Fitting a nanobody to the strands of a cupin domain

The target is a cupin domain-containing protein from Bacteroidota, and the sequence used here may be just one domain of it. The site consists mostly of beta strands, where aromatic and aliphatic side chains lie among polar groups and exposed backbone. A binder has to cover the greasy parts without crowding them, while replacing the hydrogen bonds that buried polar groups would otherwise make with water. All structures and binding effects here are predicted by computer, and none has been measured.

Target sequence: MYESSRVKEGGPALHTHFDQDEMWYVLEGEFLIKVGDVIHQAKAGDTVFGPRNVPHCFAKIGKGDGRLLMTFQPAGKMEAFFQKVSEGALKTMSEAEQDKFREEHGFKRVGPPINQLKK

Starting nanobody: QVQLVESGGGSVQAGGSLRLSCAASGVTFSDFNTGWFRQAPGKQREFVAAIIWIGGGTYYADSVKGRFTITRDNAKNTMYLQMDSLKPEDTAVYYCNAASFDYSRKRHNYWGQGTQVTVSS

Predicted starting complex, target first:
């Protein structure tokens, strides 16, 4: 289980999990949350579900800070992934090594961040 | 028909305690993310505490950690917020929330009517 704070803009690249469903519960602020071809505009109190094997990402929008709670069902290796990244694991890796590292933790990038998706 | 009904609000001196309840009908709370939010006059609604539908994990805003406790009684379909060591800055309308994922690209997000909590010095 993770809670993340985002600064005023941006978010992760589009990605898919092999064996975990993901769910977002927006605690503060406003977000765009893309699941497959659908983009949800979500605010405090909204929940969005991201099934495994469906590409997804999110981005903070609007003024101020945002908070959203992310959960993974089952958790799998996501806690280990976040722990290693917080310790700087990606800094010593090529892009190919980073992709392999993500796949070893159960997910892969499949596209750019939501603010670079113009469709 | 979904209803969330808050109760337990009122006026209390700083340092006091209150217990809020949110009784649900038309939904089963254990199938939802559930939480308490609050809104003070002239401010945006802010997160207070939540229980996640899977695993029942609890999460708190930093401003209330150690003072507030969220619980849920699934048999009674009721969520609670125990508020201890209350401060004047806790004065707000408190809202119960239940939210679930969108099966048909429609989000299910339910709010109660709110209950006023007033903390005087």
């Amino acid at each position: 289980m993770y809670e993340s704070s985002r600064v005023k803009e941006g978010g992760p690249a589009l990605h898919t999990h092999f064996d975990q469903d993901e769910m977002w519960y927006v605690l503060e602020g406003e977000f765009l949350i893309k699941v497959g071809d659908v983009i949800h505009q979500a605010k405090a109190g909204d929940t969005v579900f991201g099934p495994r094997n469906v590409p997804h990402c999110f981005a903070k929008i609007g003024k101020g800070d945002g908070r959203l709670l992310m959960t993974f069902q089952p958790a799998g290796k996501m806690e280990a992934f976040f722990q290693k990244v917080s310790e700087g694991a990606l800094k010593t890796m090529s892009e190919a090594e980073q992709d392999k590292f993500r796949e070893e933790h159960g997910f892969k990038r499949v596209g750019p961040p939501i603010n670079q998706l113009k469709k | 028909q979904v209803q969330l009904v808050e109760s337990g609000g009122g006026s209390v001196q700083a340092g006091g305690s209150l217990r809020l309840s949110c009784a649900a009908s038309g939904v089963t709370f254990s199938d939802f993310n559930t939480g308490w939010f609050r809104q003070a006059p002239g401010k945006q609604r802010e997160f207070v505490a939540a229980i996640i539908w899977i695993g029942g994990g609890t999460y708190y805003a930093d401003s209330v950690k150690g003072r507030f406790t969220i619980t849920r009684d699934n048999a009674k379909n009721t969520m609670y917020l125990q508020m201890d060591s209350l401060k004047p800055e806790d004065t707000a309308v408190y809202y119960c929330n239940a939210a679930s994922f969108d099966y048909s690209r429609k989000r299910h997000n339910y709010w109660g009517q709110g209950t006023q909590v007033t903390v005087s010095s």

Residues are numbered sequentially along each chain, not by an antibody scheme. Every substitution is in the nanobody and is made on the working design, the best one so far. Target residues are always identified as such.

We begin with A99L in CDR3, where the alanine rests against the target's Y25. The variant's predicted binding falls far below that of the starting design. No reliable pose emerges, so the new contacts are unknown, but leucine probably needs more room than this spot offers. Alanine stays.

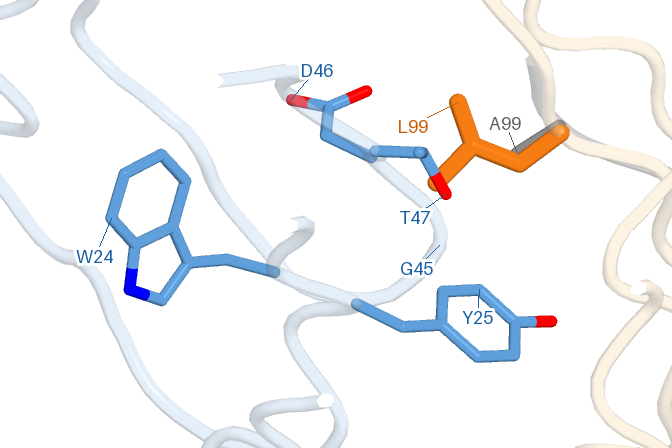
A99L overlaid on the earlier pose near target Y25, G45, D46 and T47, with the old side chain gray, the new one orange and target residues blue. Throughout, dashed lines are the polar contacts of just the one model drawn; some don't hold up in repeat predictions, and the text doesn't count them.

The next design combines G35P, I52F, I54L and S100T. In CDR2, I52 contacts the target's L69 and T71, and I54 its Q73, while G35 and S100 only graze the target's Y25 and T47, respectively. The variant is predicted to bind much worse and is dropped. It cannot be placed with confidence. Proline may distort the backbone or phenylalanine may crowd the interface, but the effects cannot be separated.

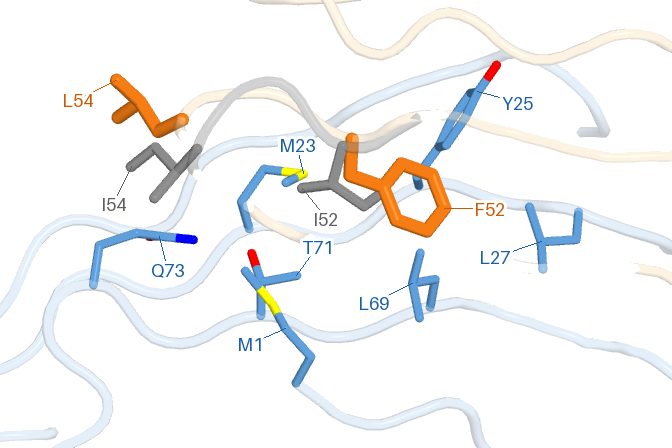
I52F and I54L overlaid on the earlier pose near target M23, L69, T71 and Q73.

N97W, F101L and N109K all alter CDR3. N97 hydrogen bonds to the target's Y25, F101 lies against its F49, and N109 hydrogen bonds to its D46 and G45 backbone. It seems from the model that this variant binds far less strongly than the working design, and it is set aside. With no dependable pose, we can only suspect the bulk of tryptophan or the loss of existing contacts.

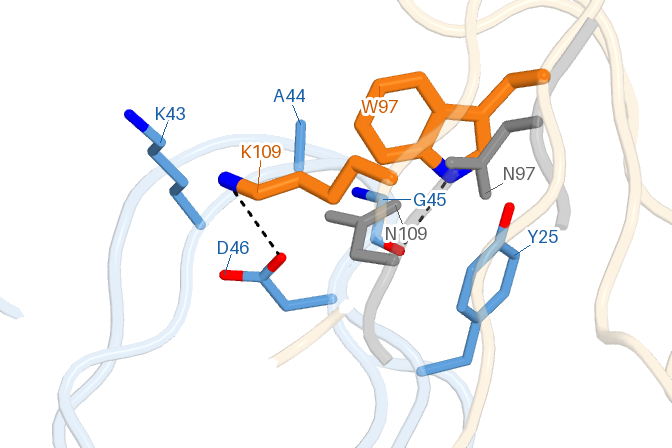
N97W and N109K near target Y25, G45 and D46.

D102G removes a CDR3 side chain that has no lasting contact with the target. The predicted verdict is an equivalent binder. Glycine makes no lasting contact either, which suggests that the aspartate contributes little. The working design is unchanged.

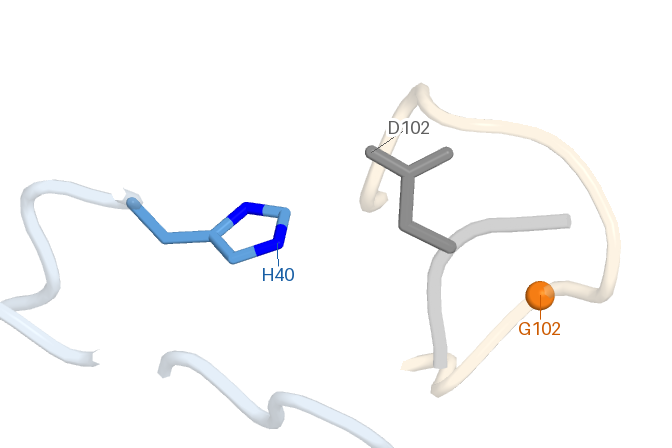
D102G with target H40.

Now consider A99K, S100K, F101L and N109Y. The first three replace residues beside the target's Y25, T47 and F49, respectively, and the fourth replaces the hydrogen-bonding partner of its G45 and D46. Computed binding trails the working design by a wide margin, so none is kept. The pose is unresolved. Lysine may overfill position 99, as leucine seemed to, though the other substitutions could matter too.

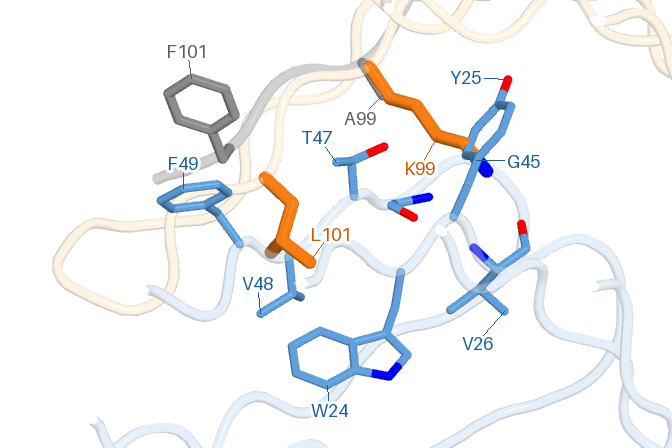
A99K and F101L overlaid on the earlier pose near target Y25, D46, T47 and F49.

A99S adds a hydroxyl to the alanine that touches the target's Y25. This variant is expected to bind better. Serine keeps that contact and forms hydrogen bonds with the target's G45 backbone and with both the backbone and side chain of its T47. It is probably small enough to fit while satisfying polar groups that a methyl cannot. A99S enters the working design.

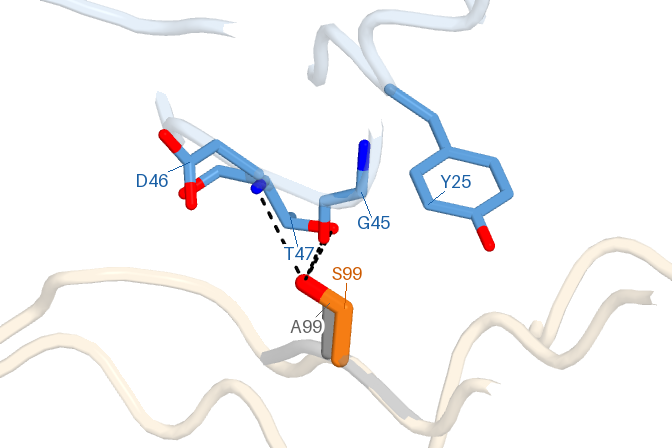
A99S among target Y25, G45, D46 and T47.

I52T, I54L and S100T follow. In the working design, I52 meets the target's L69, I54 meets its Q73, and S100 brushes its T47. The variant appears in the model to bind about as strongly, and is not adopted. T52 now contacts the target's Y2, while positions 54 and 100 keep their partners. Elsewhere, the binder's F47 gains the target's E28 and the binder's N33 loses the target's M23, so the changes may cancel. Since I54L and S100T are tolerated here, G35P and I52F become the likelier culprits in the earlier combination.

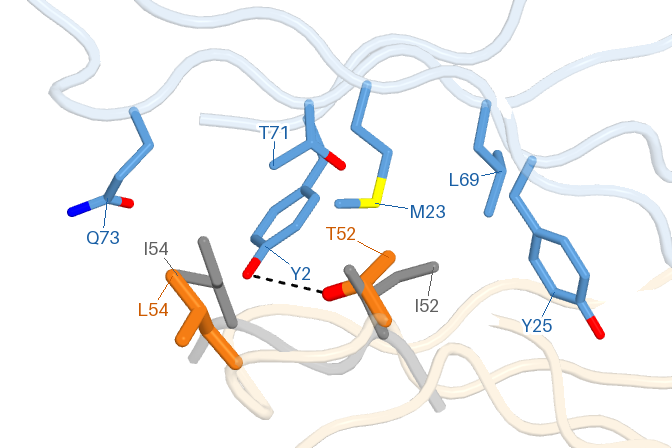
I52T and I54L near target Y2, L69, T71 and Q73.

Next come T34F, T58L, R107Y and N109L. T34 and T58 skim the target's Y25 and Y2, respectively. R107 forms a salt bridge with the target's D46 and a hydrogen bond to its Q41 backbone, and N109 bonds to its G45 and D46. The computed verdict is a binder of similar strength, so the working design stands. F34 remains marginal, L58 has no steady partner, and L109 gives up the hydrogen bonds. However, Y107 hydrogen bonds to the target's D46 and lies against T47, while the binder's F37 and N97 pick up the target's G45. These gains may offset the losses.

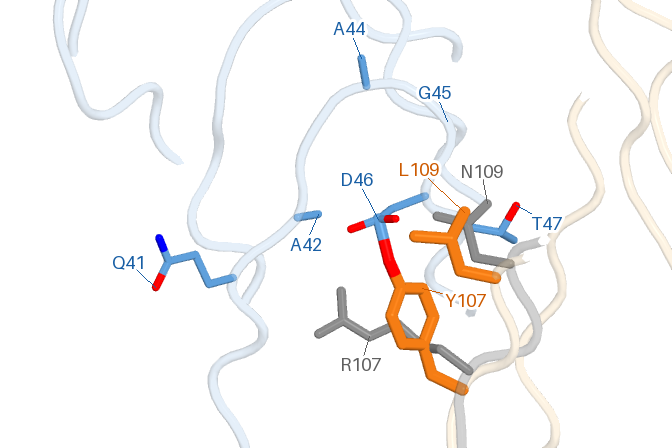
R107Y and N109L near target Q41, G45, D46 and T47.

Another design makes I52L, I54M, K106R and N109V. The isoleucines contact the target's L69 and Q73, K106 has no regular partner, and N109 bonds to the target's G45 and D46. Its predicted binding outperforms the working design. L52 reaches the target's Y25 as well as L69, V109 rests on D46, M54 only brushes Q73, and R106 stays clear. The binder's N97 gains a hydrogen bond to the target's G45 backbone, F37 also meets that glycine, and Y59 meets the target's Y2. Closer packing may explain the gain, though no single substitution can be credited. All four are carried forward.

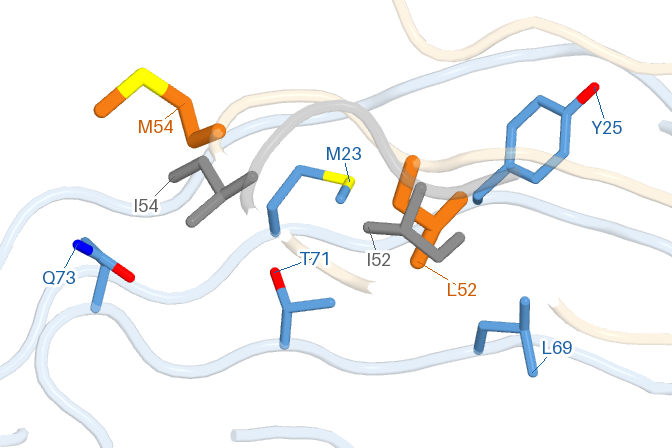
I52L and I54M near target Y25, L69 and Q73.

In the design with W53R, G57I and H108Y, only the tryptophan had steady target contacts to begin with, against M23 and F49. The variant is predicted to bind more tightly. R53 keeps the target's M23, I57 reaches its Y2, and Y108 makes no lasting contact. The binder's Y59 gains the target's L27 and a hydrogen bond to S4, while the binder's F101 loses the target's H40 and V48. Fuller coverage around the target's Y2 and S4 is a plausible reason. The three substitutions join the working design together.

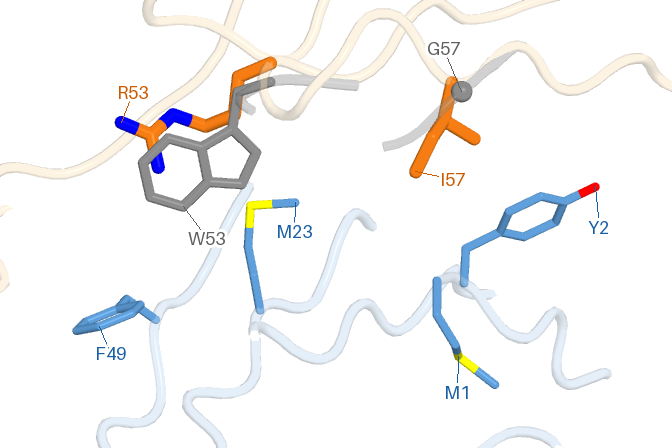
W53R and G57I near target Y2, M23 and F49.

Y59F, S99D, F101L and R107F each replace a well-connected residue. Y59 hydrogen bonds to the target's S4 and R67, S99 to its G45 and T47, and R107 to its H40 and Q41, besides pairing with D46. F101 covers the target's M23, T47 and F49. The model suggests much weaker binding, and the variant is discarded. No trustworthy pose is found. Both new phenylalanines lack hydrogen-bonding side chains, and D99 would put a negative charge beside the target's D46, so several causes are possible.

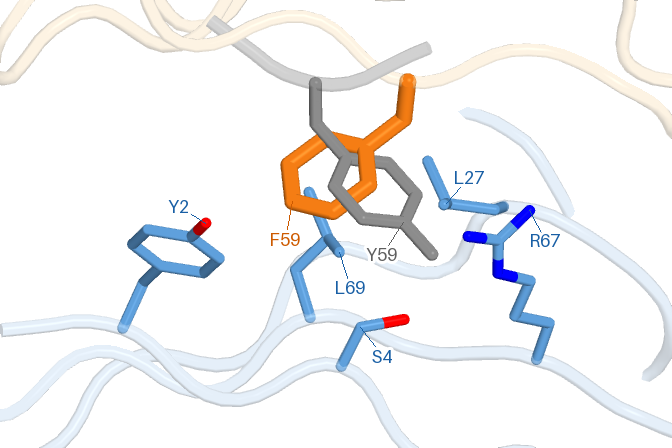
Y59F among target Y2, S4, L27, R67 and L69.

We turn to L52Q, I57S, N97S and F101L. L52 contacts the target's Y25 and L69, I57 its Y2, N97 its Y25 and G45, and F101 the patch around its F49. The prediction is a severely impaired binder, which is not kept. Its placement is uncertain, but polar residues at 52 and 57 would plausibly weaken the greasy contacts, and S97 may be too short to reach the asparagine's partners.

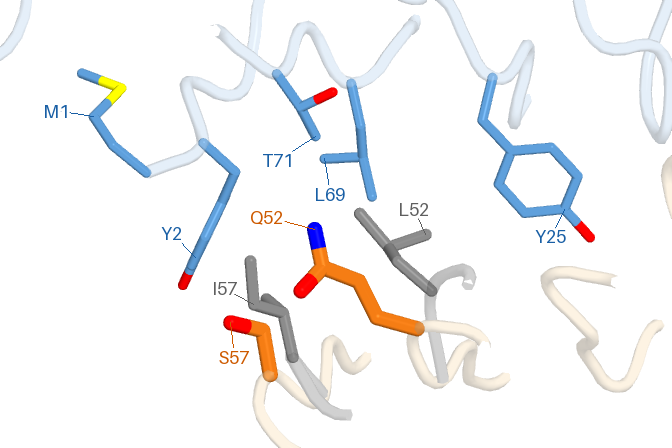
L52Q and I57S overlaid on the earlier pose near target Y2, Y25 and L69.

L52F, S100E and R107Y replace the leucine on the target's Y25 and L69, the serine grazing its T47, and the arginine paired with its D46. Modelled binding is far poorer than that of the working design, which stays. F52 contacts the target's M23, L69 and T71 but not Y25, and E100 finds no steady partner. Y107 lies on the target's H40, T47 and V48 with no salt bridge or hydrogen bond, and the binder's R105 loses the target's P51. Y107 was tolerated earlier, when it bonded to the target's D46, so its effect may depend on its neighbors, or the other substitutions may be responsible.

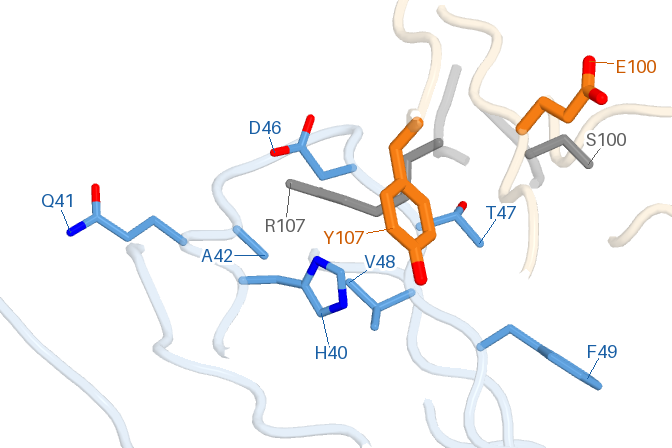
R107Y and S100E near target H40, D46, T47 and V48.

Y103S shrinks a CDR3 residue that makes no persistent target contact. The variant is expected to bind about equally well. Serine also stays clear, and although the binder's R105 gains the target's F49, no benefit shows. Position 103 probably matters little to the interface, and tyrosine is retained.

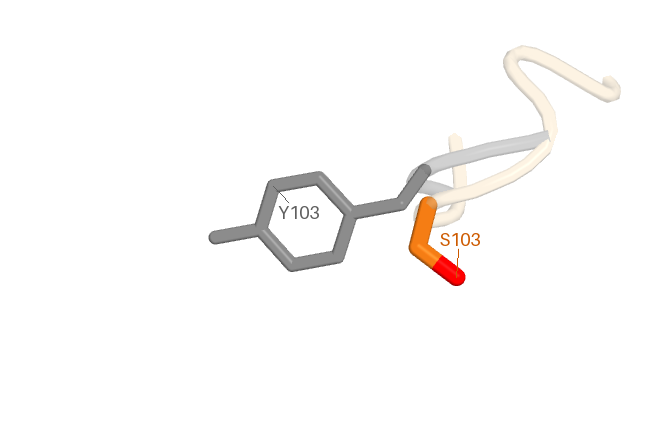
Y103S, with no target residue close enough to be drawn.

M54H, I57V, N97F and F101M come next. M54 touches the target's Q73, I57 its Y2, and F101 its M23, T47 and F49, while N97 hydrogen bonds to its Y25 and G45. This variant seems, by prediction, to bind far less strongly, and is left behind. There is no credible pose to inspect. Phenylalanine cannot make the side-chain hydrogen bonds of N97, and methionine lacks the flat ring of F101, either of which could contribute.

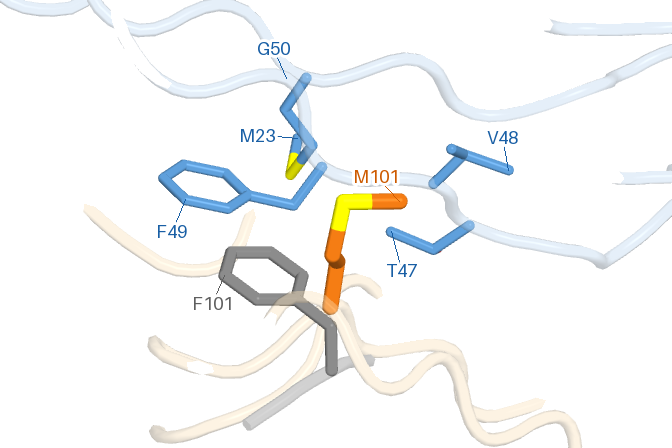
F101M overlaid on the earlier pose near target M23, T47 and F49.

G35Q, T58K, R105Y and R107G change two peripheral residues and two arginines. G35 and T58 lightly touch the target's Y25 and Y2, R105 lies along its V35 and P51, and R107 engages its H40, Q41, D46 and V48. The modelled verdict is a much poorer binder, and nothing carries over. The pose is again undetermined. Glycine removes every side-chain interaction at 107, and glutamine may not fit at 35.

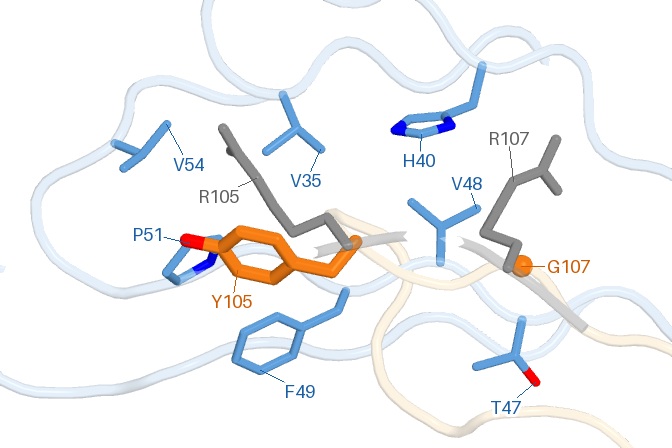
R105Y and R107G overlaid on the earlier pose near target V35, H40, D46 and P51.

A50D changes a CDR2 alanine that sits against the target's Y25. Predicted binding drops far below that of the working design, so alanine remains. No convincing pose results. The likely reason is that a larger, charged group is forced among the target's Y25, L27 and L69, where it would shed water without finding a countercharge.

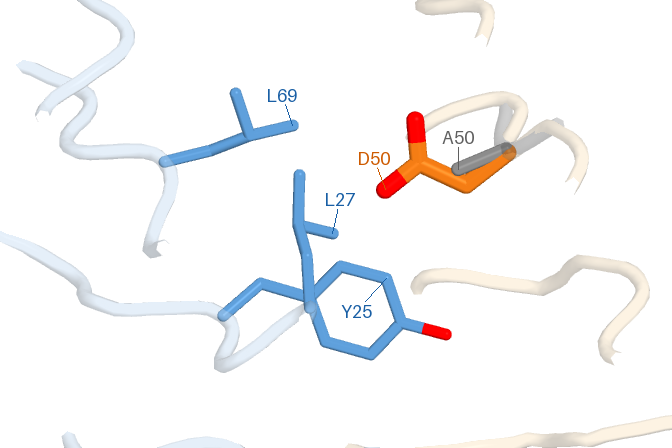
A50D overlaid on the earlier pose near target Y25, L27 and L69.

Consider N33I, I57F and Y59W. In CDR1, N33 touches the target's M23 and Y25 and hydrogen bonds to its T47. I57 meets the target's Y2, and Y59 spans its Y2, S4, L27, R67 and L69. The variant is predicted to bind considerably worse and is passed over. I33 keeps the packing but loses the hydrogen bond, F57 still meets the target's Y2, and W59 retains only Y2 and L69, with no hydrogen bonds. The binder's L52 loses the target's Y25 and L69, and S99 loses contact with D46, although F101 gains the target's V48. Added bulk appears to cost both polar contacts and neighboring packing.

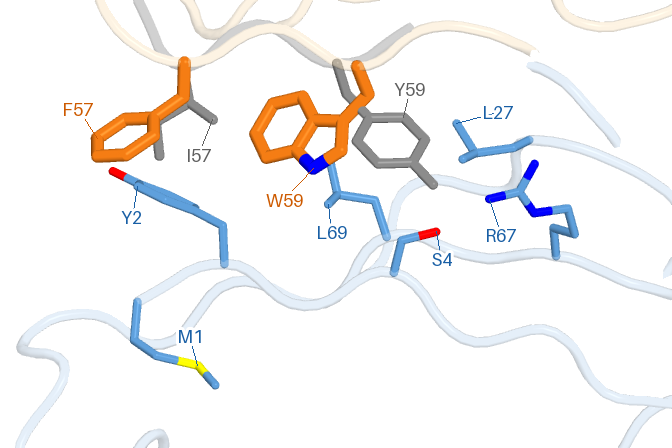
I57F and Y59W near target Y2, S4, R67 and L69.

N33S, L52P and R107N replace the asparagine bonded to the target's T47, the leucine on its Y25 and L69, and the arginine paired with its D46. The model points to far weaker binding, and the variant is not adopted. It has no well-defined pose. The shorter side chains may fall short of their partners, and proline may disturb CDR2.

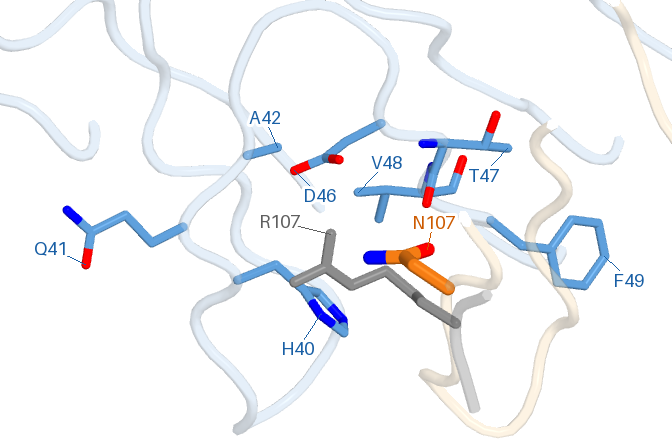
R107N overlaid on the earlier pose near target H40, Q41, D46 and V48.

The best design overall carries I52L, W53R, I54M, G57I, A99S, K106R, H108Y and N109V. It is predicted to bind far better than the starting nanobody, with moderate confidence in the modelled interface.

Final nanobody: QVQLVESGGGSVQAGGSLRLSCAASGVTFSDFNTGWFRQAPGKQREFVAAILRMGGITYYADSVKGRFTITRDNAKNTMYLQMDSLKPEDTAVYYCNASSFDYSRRRYVYWGQGTQVTVSS

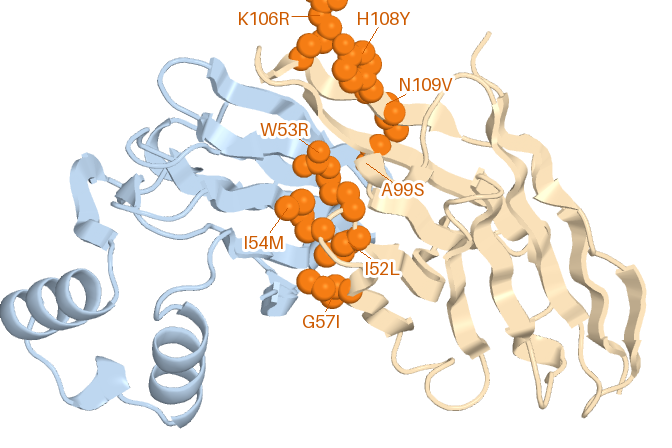
The final complex, with the target pale blue, the binder pale orange and the side chains that differ from the start as orange spheres.

The predictions favor a binder that surrounds the target's Y25 with compact side chains and satisfies the polar groups of its G45, D46 and T47. The clearest evidence comes from single substitutions in the binder: serine suits position 99 better than alanine and far better than leucine, and alanine suits position 50 far better than aspartate. The binder's N33 and N97 supply further hydrogen bonds here, while its framework residues F37, F47 and W111 cover the target around L27 and G45.

Evidence for the flanks comes from combined substitutions and is less certain. On the CDR2 side, the models favor a medium aliphatic residue at 52, a hydrophobic one at 57, and tyrosine at 59, which offers both packing and hydrogen bonds to the target's S4 and R67. In CDR3, they favor phenylalanine at 101 against the target's F49 and a long side chain at 107 that can bond to its D46, preferably arginine. Binder positions 102 and 103 appear tolerant, and 109 need not be polar. The predictions argue against bulk or negative charge in the close quarters beside the target's Y25, and against giving up hydrogen bonds without a compensating contact.